# Side-chain changes in a minibinder against a COQ10 START domain protein

The target is a coenzyme Q-binding protein COQ10 START domain-containing protein, and the binder has 63 residues.

Target sequence: MKRYFEHHVPHLPDRMFALVADLEAYPRFIPNCKAMSVRGENGSPNVRYAKMTLSFGPVTQAYTSKVTLDPAARTISAKATDGPFAYLDSVWSFEPEGMGTRIRFEIDFKISNPLIAAVAEPAFAAKQQEILDAFVEEADRRYGD

Starting binder sequence: SRDERDVEAFFDLLGRKARERSGELYRQLLRLRAAYKGWSPERKRRFAPLARFFKALVEDVEQ

Computed backbone of the complex, before any changes:
Amino acid sequence: MKRYFEHHVPHLPDRMFALVADLEAYPRFIPNCKAMSVRGENGSPNVRYAKMTLSFGPVTQAYTSKVTLDPAARTISAKATDGPFAYLDSVWSFEPEGMGTRIRFEIDFKISNPLIAAVAEPAFAAKQQEILDAFVEEADRRYGD
Amino acid sequence: SRDERDVEAFFDLLGRKARERSGELYRQLLRLRAAYKGWSPERKRRFAPLARFFKALVEDVEQ
Repeated sequence: MKRYFEHHVPHLPDRMFALVADLEAYPRFIPNCKAMSVRGENGSPNVRYAKMTLSFGPVTQAYTSKVTLDPAARTISAKATDGPFAYLDSVWSFEPEGMGTRIRFEIDFKISNPLIAAVAEPAFAAKQQEILDAFVEEADRRYGD
Repeated sequence: SRDERDVEAFFDLLGRKARERSGELYRQLLRLRAAYKGWSPERKRRFAPLARFFKALVEDVEQ
């Protein structure tokens, strides 16, 4: 399932890139993110392996993503390496727009069982909107006046 | 078992959501539910965490 989100923010592209790249901060503001554990890759300064722990009440589930930062293109890509999805791939991009940024978020994911997918993929897509909203609110808190 | 109860609770949720959408989806779900009973213990064990996660995700979004 593919979903596309975009939103204008009154913050500079490099600031928005830095916010989304601040992976270890996610538990402070991303809905249902209980923990984040991030490791680098030797010889690849723009690659991170980020293990996110999600919590829904007593239920927790973790998954790890290979995150690639591209400061020149102002993109952040992630590919899940484990977890409950067959694949979970995403790309953030941050384009100058006026005095601010046009944020774009693309996500492509699949739940292997098509019956589960029919019910759960729409819910997962809806959760992605909540995550986008949380980034916008955090940007306003960090950079707004 | 705990795993089997949690999976059955997930199938109950899926059944309710499938009935709201189409009778064919609901019949396919009943086939999956029946197949689950014949799965190996290992396959059932691998499935239970997924059932818990997706059930919790669906319920969280609906609140």

Binder helix 3 lies across target strand residues L54, F56, V59 and Q61, loop residues P84, F85 and I111, and a helical stretch from I116 to K127. Binder helices 1 and 2 meet target L115, I116, A118 and V119.

All structures and binding effects here are computed, and none has been tested experimentally. Each mutant is built on and compared with the baseline, the best design so far.

## A56N

A56N is predicted to be neutral. In binder helix 3, asparagine keeps alanine's contacts with target F56 and V59 and adds a hydrogen bond to the F56 backbone. Contacts gained and lost elsewhere may offset this bond, and alanine stays.

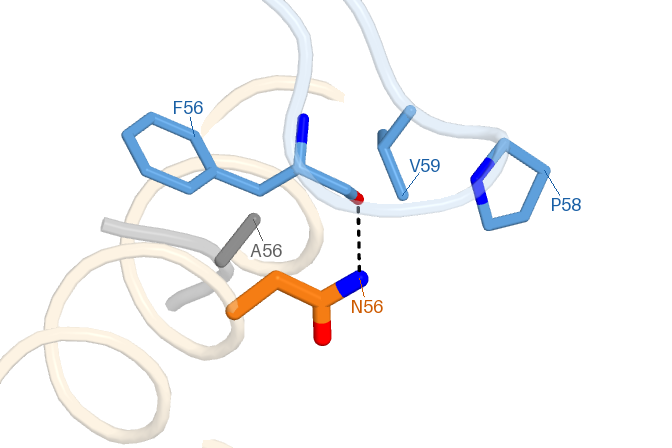
A56N beside target F56, P58 and V59, with the old side chain gray, the new one orange and target residues blue. Dashes in these pictures mark polar contacts in a single prediction; the description keeps to bonds found in a majority of the models.

## V58Y

V58Y is expected to reduce affinity. Valine in helix 3 rests against target A120 and A123, whereas tyrosine leaves A120 and reaches V119. The ring is probably too bulky to sit as close to the target helix.

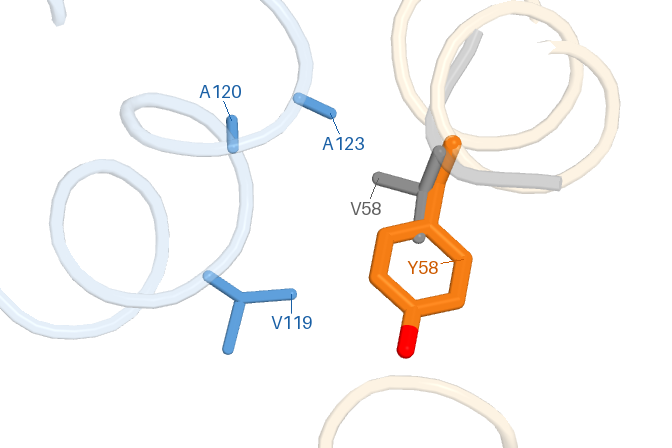
V58Y with target V119, A120 and A123.

## F53V

A large predicted loss follows F53V, and the mutant cannot be placed confidently on the target. The phenylalanine in helix 3 spans target L54, F56, Q61, P84 and F85. Valine is likely too short to bridge these strand and loop residues.

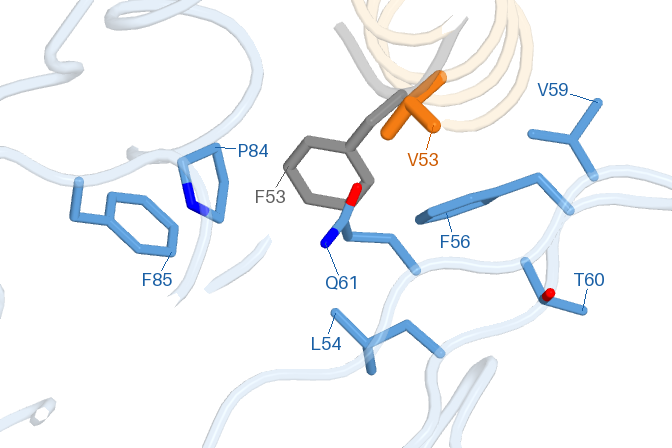
F53V among target L54, F56, Q61, P84 and F85.

## F54K

F54K is predicted to impair binding severely, leaving no reliable model of the complex. The original ring, also in helix 3, nestles among target P84, F85, I111, I116 and A120. This nonpolar pocket would offer a lysine charge little compensation for losing water.

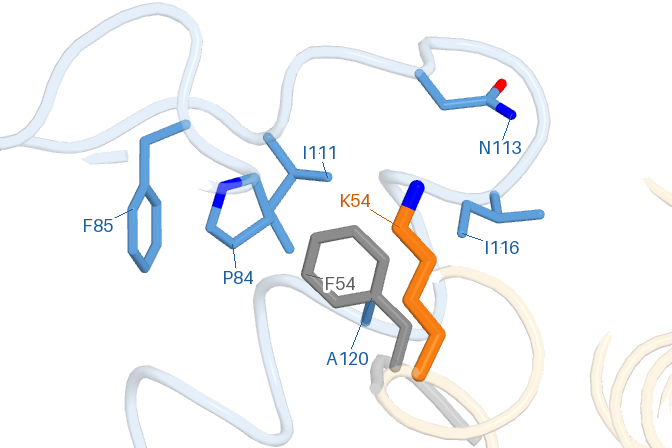
F54K among target P84, F85, I111, I116 and A120.

## L57W

L57W is predicted to weaken binding. Leucine in helix 3 contacts target F56, F124 and K127. Tryptophan keeps these, adds L54 and A123, and hydrogen-bonds to the A123 backbone. The extra contacts do not explain the outcome, though the large ring may fit awkwardly.

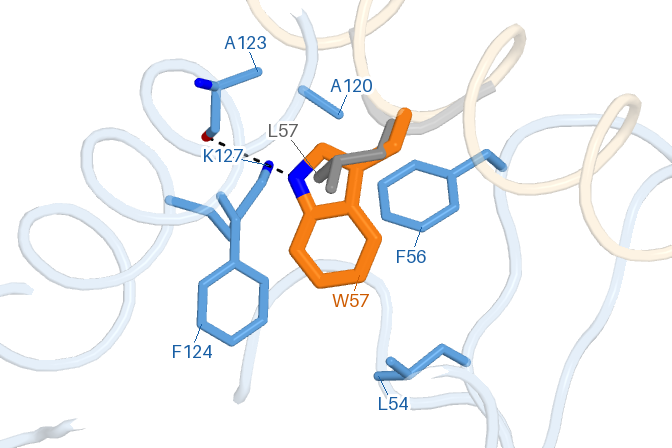
L57W with target L54, F56, A123, F124 and K127.

## F10E

F10E is predicted to be strongly deleterious, and the mutant's position on the target becomes uncertain. Phenylalanine in helix 1 lies against target I116. Glutamate puts a charge at this hydrophobic contact and might also disturb the binder's own core.

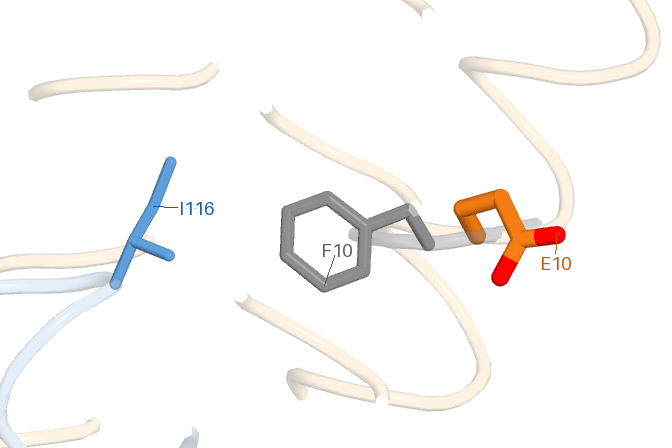
F10E near target I116, with the mutant laid onto the baseline's pose.

## L57A

Shortening the side chain with L57A gives a predicted loss. Alanine still touches target F56 but no longer reaches F124 or K127, probably leaving a gap. Nearby, binder A56 loses target V59, while binder L50 gains target Q61.

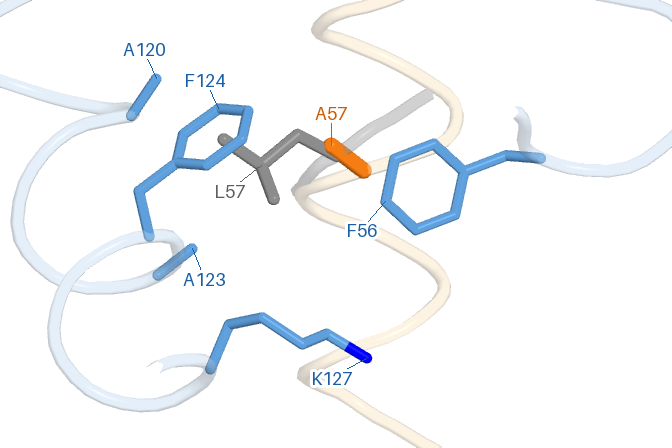
L57A with target F56, F124 and K127.

## P49R

P49R is expected to enhance affinity and enters the baseline. Both residues only graze target Q61, so direct contact does not explain the gain. Proline lacks a backbone amide hydrogen, and replacing it may steady helix 3. Elsewhere, binder L14 and L25 gain target L115, while L25 leaves target A118 and binder Q28 loosens from L115.

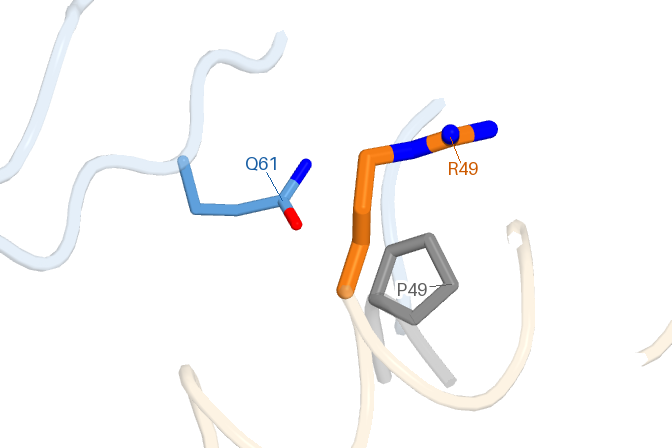
P49R near target Q61.

## Q28E and L29Y

Together, Q28E and L29Y are predicted to strengthen binding, and both are carried forward. In helix 2, glutamate skims target P114 and L115 as glutamine does, and tyrosine takes over leucine's contact with L115. The ring may cover L115 better, but the contacts show no clear cause, and neither change can be credited alone.

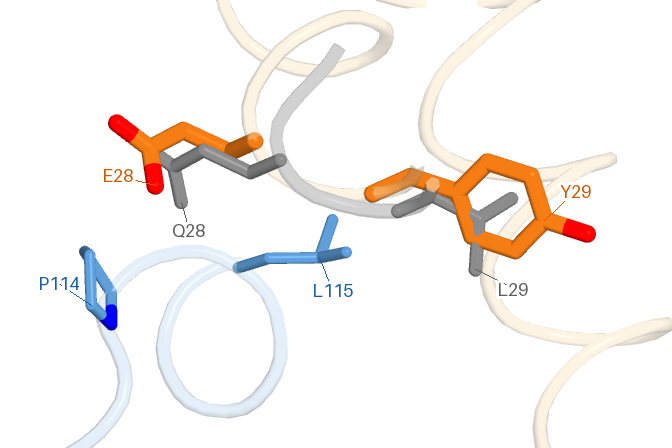
Q28E and L29Y beside target P114 and L115.

## R27E

R27E is expected to leave affinity essentially unchanged. Neither residue at this helix 2 position makes a persistent contact with the target, which probably explains why reversing the charge matters so little. The baseline keeps arginine.

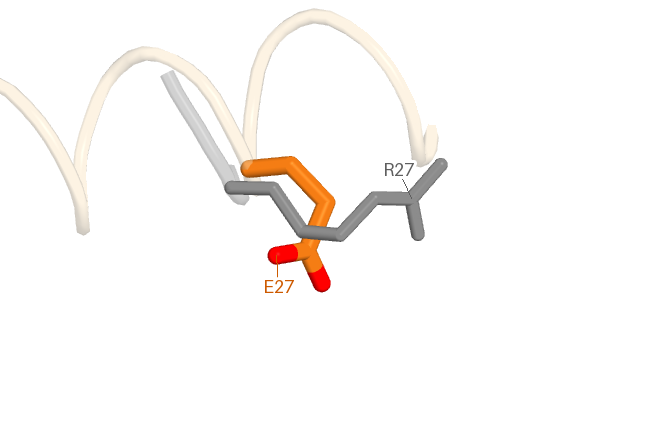
R27E, with no target residue close enough to be drawn.

## E28F and D60N

Combining E28F with D60N is predicted to impair binding. Phenylalanine settles onto target P114 and L115, which glutamate only brushes. In helix 3, asparagine keeps aspartate's contact with target F56 and removes the like charge near target E130, but the salt bridge to target K127 becomes a hydrogen bond. Losing that ion pair may outweigh the added packing, although the two effects cannot be separated.

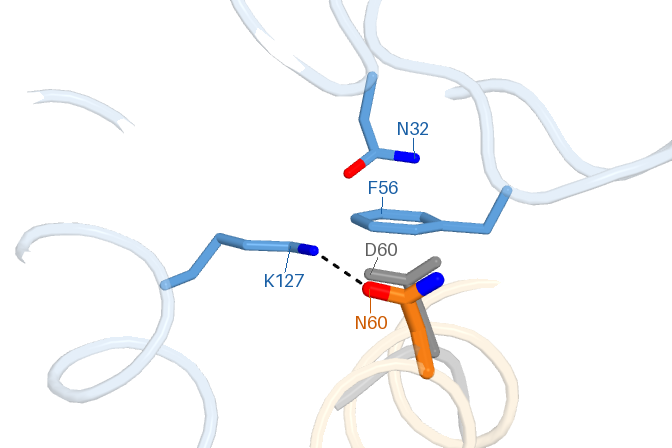
D60N with target N32, F56 and K127.

## L14R

Affinity is expected to fall with L14R. Leucine in helix 1 covers target L115, I116 and V119. Arginine keeps V119, reaches A118 and hydrogen-bonds to the L115 backbone, but abandons I116. Binder F10 and F11 gain contacts, while binder Y29 loses target L115 and binder F53 loses target P84 and F85. A long, charged residue on this nonpolar patch seems to shift the wider interface.

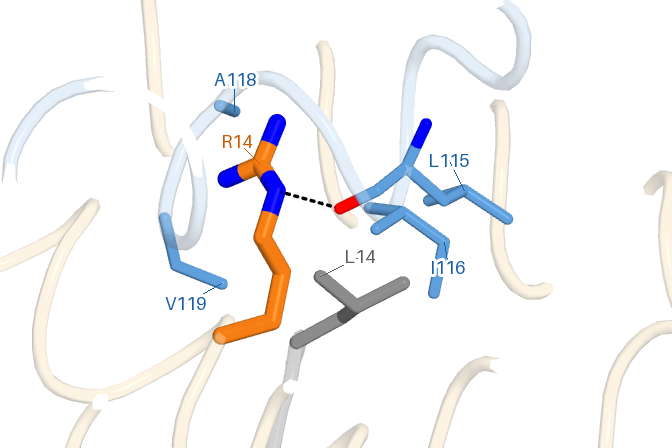
L14R with target L115, I116, A118 and V119.

## F53I

F53I is predicted to be deleterious. In this baseline the ring contacts target Q61, P84 and F85, and isoleucine retains only Q61. The predicted penalty is milder than with valine, consistent with a need for size and reach that an aromatic ring meets best.

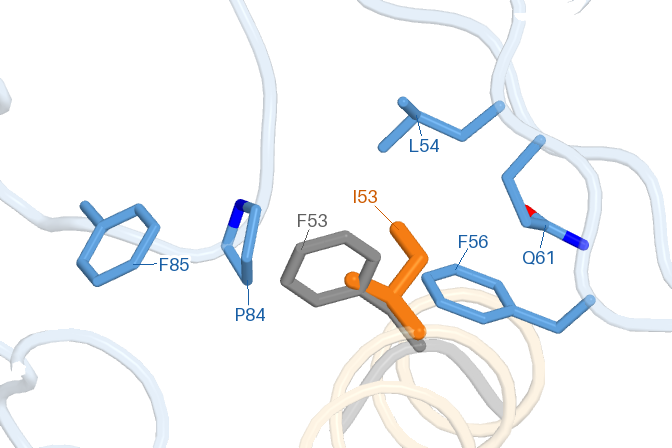
F53I among target L54, F56, Q61, P84 and F85.

## R49V

R49V brings no appreciable predicted gain or loss, so arginine remains. Valine, like arginine, makes only glancing contact with target Q61. Since such different side chains fare alike, the earlier predicted gain probably comes from removing proline.

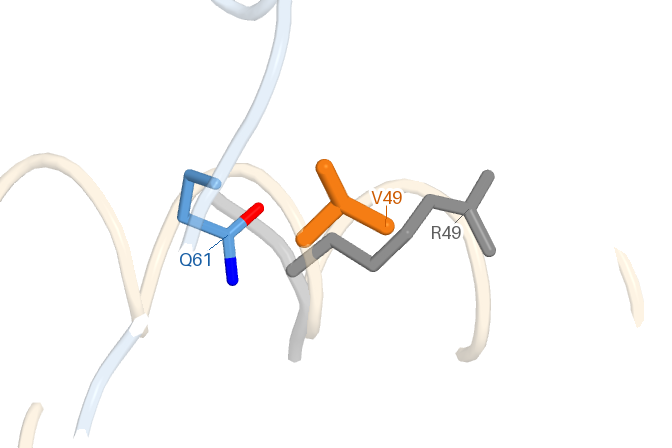
R49V near target Q61.

## L57Y

L57Y is expected to reduce affinity. Tyrosine keeps leucine's current contacts with target A123, F124 and K127 and adds F56. However, binder F53 loses target F85, and binder V58 loses target V119. As with tryptophan, the bulk may keep helix 3 from seating well.

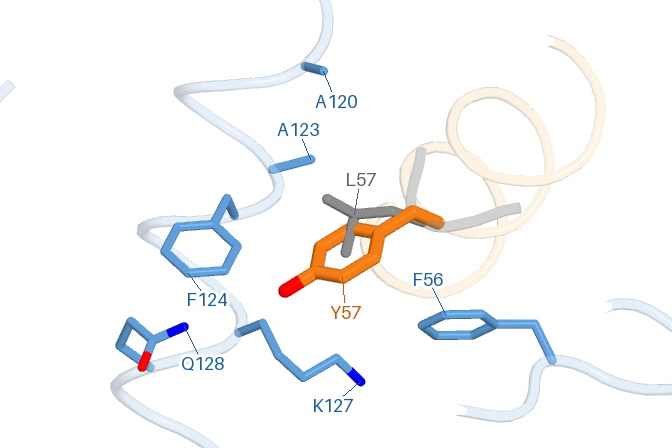
L57Y with target F56, A123, F124 and K127.

## R21L

R21L is predicted to improve binding and joins the baseline. Arginine in helix 1 hydrogen-bonds to the backbone of target A118, whereas leucine only lightly touches A118 and V119. Binder E28 now rests against target P114. These contacts leave the gain largely unexplained, though an uncharged residue may better suit this nonpolar edge.

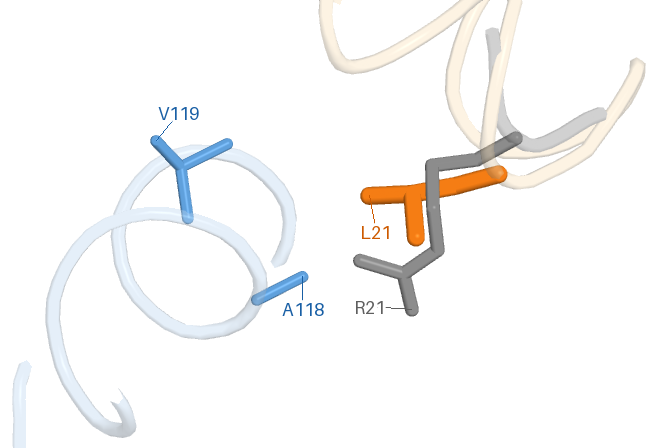
R21L beside target A118 and V119.

## L57G

L57G is predicted to weaken binding. Leucine contacts target F56, A123, F124 and K127, while glycine scarcely meets even F56. The change probably opens a cavity and may also loosen helix 3, so leucine stays.

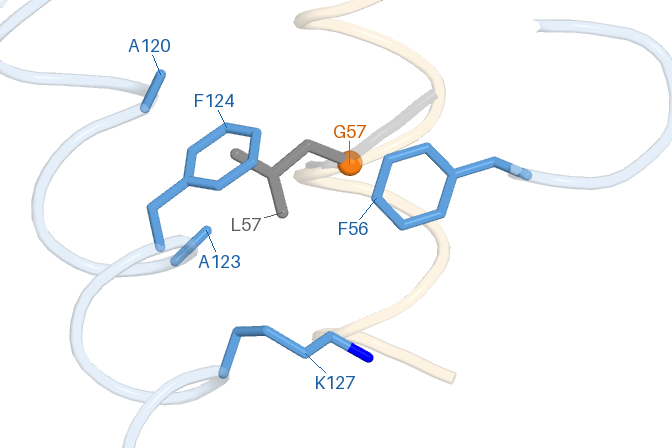
L57G with target F56, A123, F124 and K127.

## The resulting design

The best design carries R21L, Q28E, L29Y and P49R. Its interface is modeled with confidence, and it is predicted to bind far better than the starting design.

Final binder sequence: SRDERDVEAFFDLLGRKARELSGELYREYLRLRAAYKGWSPERKRRFARLARFFKALVEDVEQ

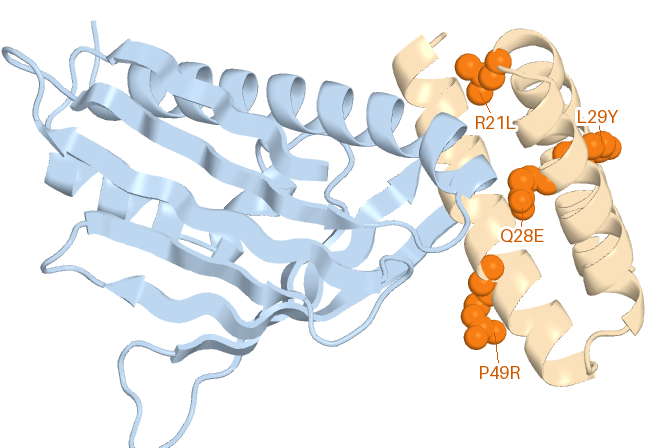
The final complex, with the target pale blue, the binder pale orange and side chains that differ from the start as orange spheres.

## What the target wants

The predictions favor a largely hydrophobic interface centered on binder helix 3. Binder F53 supplies an aromatic bridge between the target's strands and its P84–F85 loop, and binder F54 fills the adjoining nonpolar pocket. Position 57 is best served by medium-sized leucine against target F56, F124 and K127, with both larger and smaller residues faring worse. At position 58, compact valine suits target A120 and A123 better than tyrosine.

In helix 1, the predictions favor hydrophobic F10 and L14 over target L115, I116 and V119, and leucine over arginine at position 21. Binder E28 and Y29 are supported only as a pair, and the evidence for keeping the salt bridge from binder D60 to target K127 is also from a double change. Positions 27, 49 and 56 tolerate some variation.

The choices to avoid, by these predictions, are charges at binder positions 10, 14 and 54, smaller branched residues at 53, bulky rings at 57 and 58, and proline at 49. An added contact or hydrogen bond does not by itself bring a predicted gain.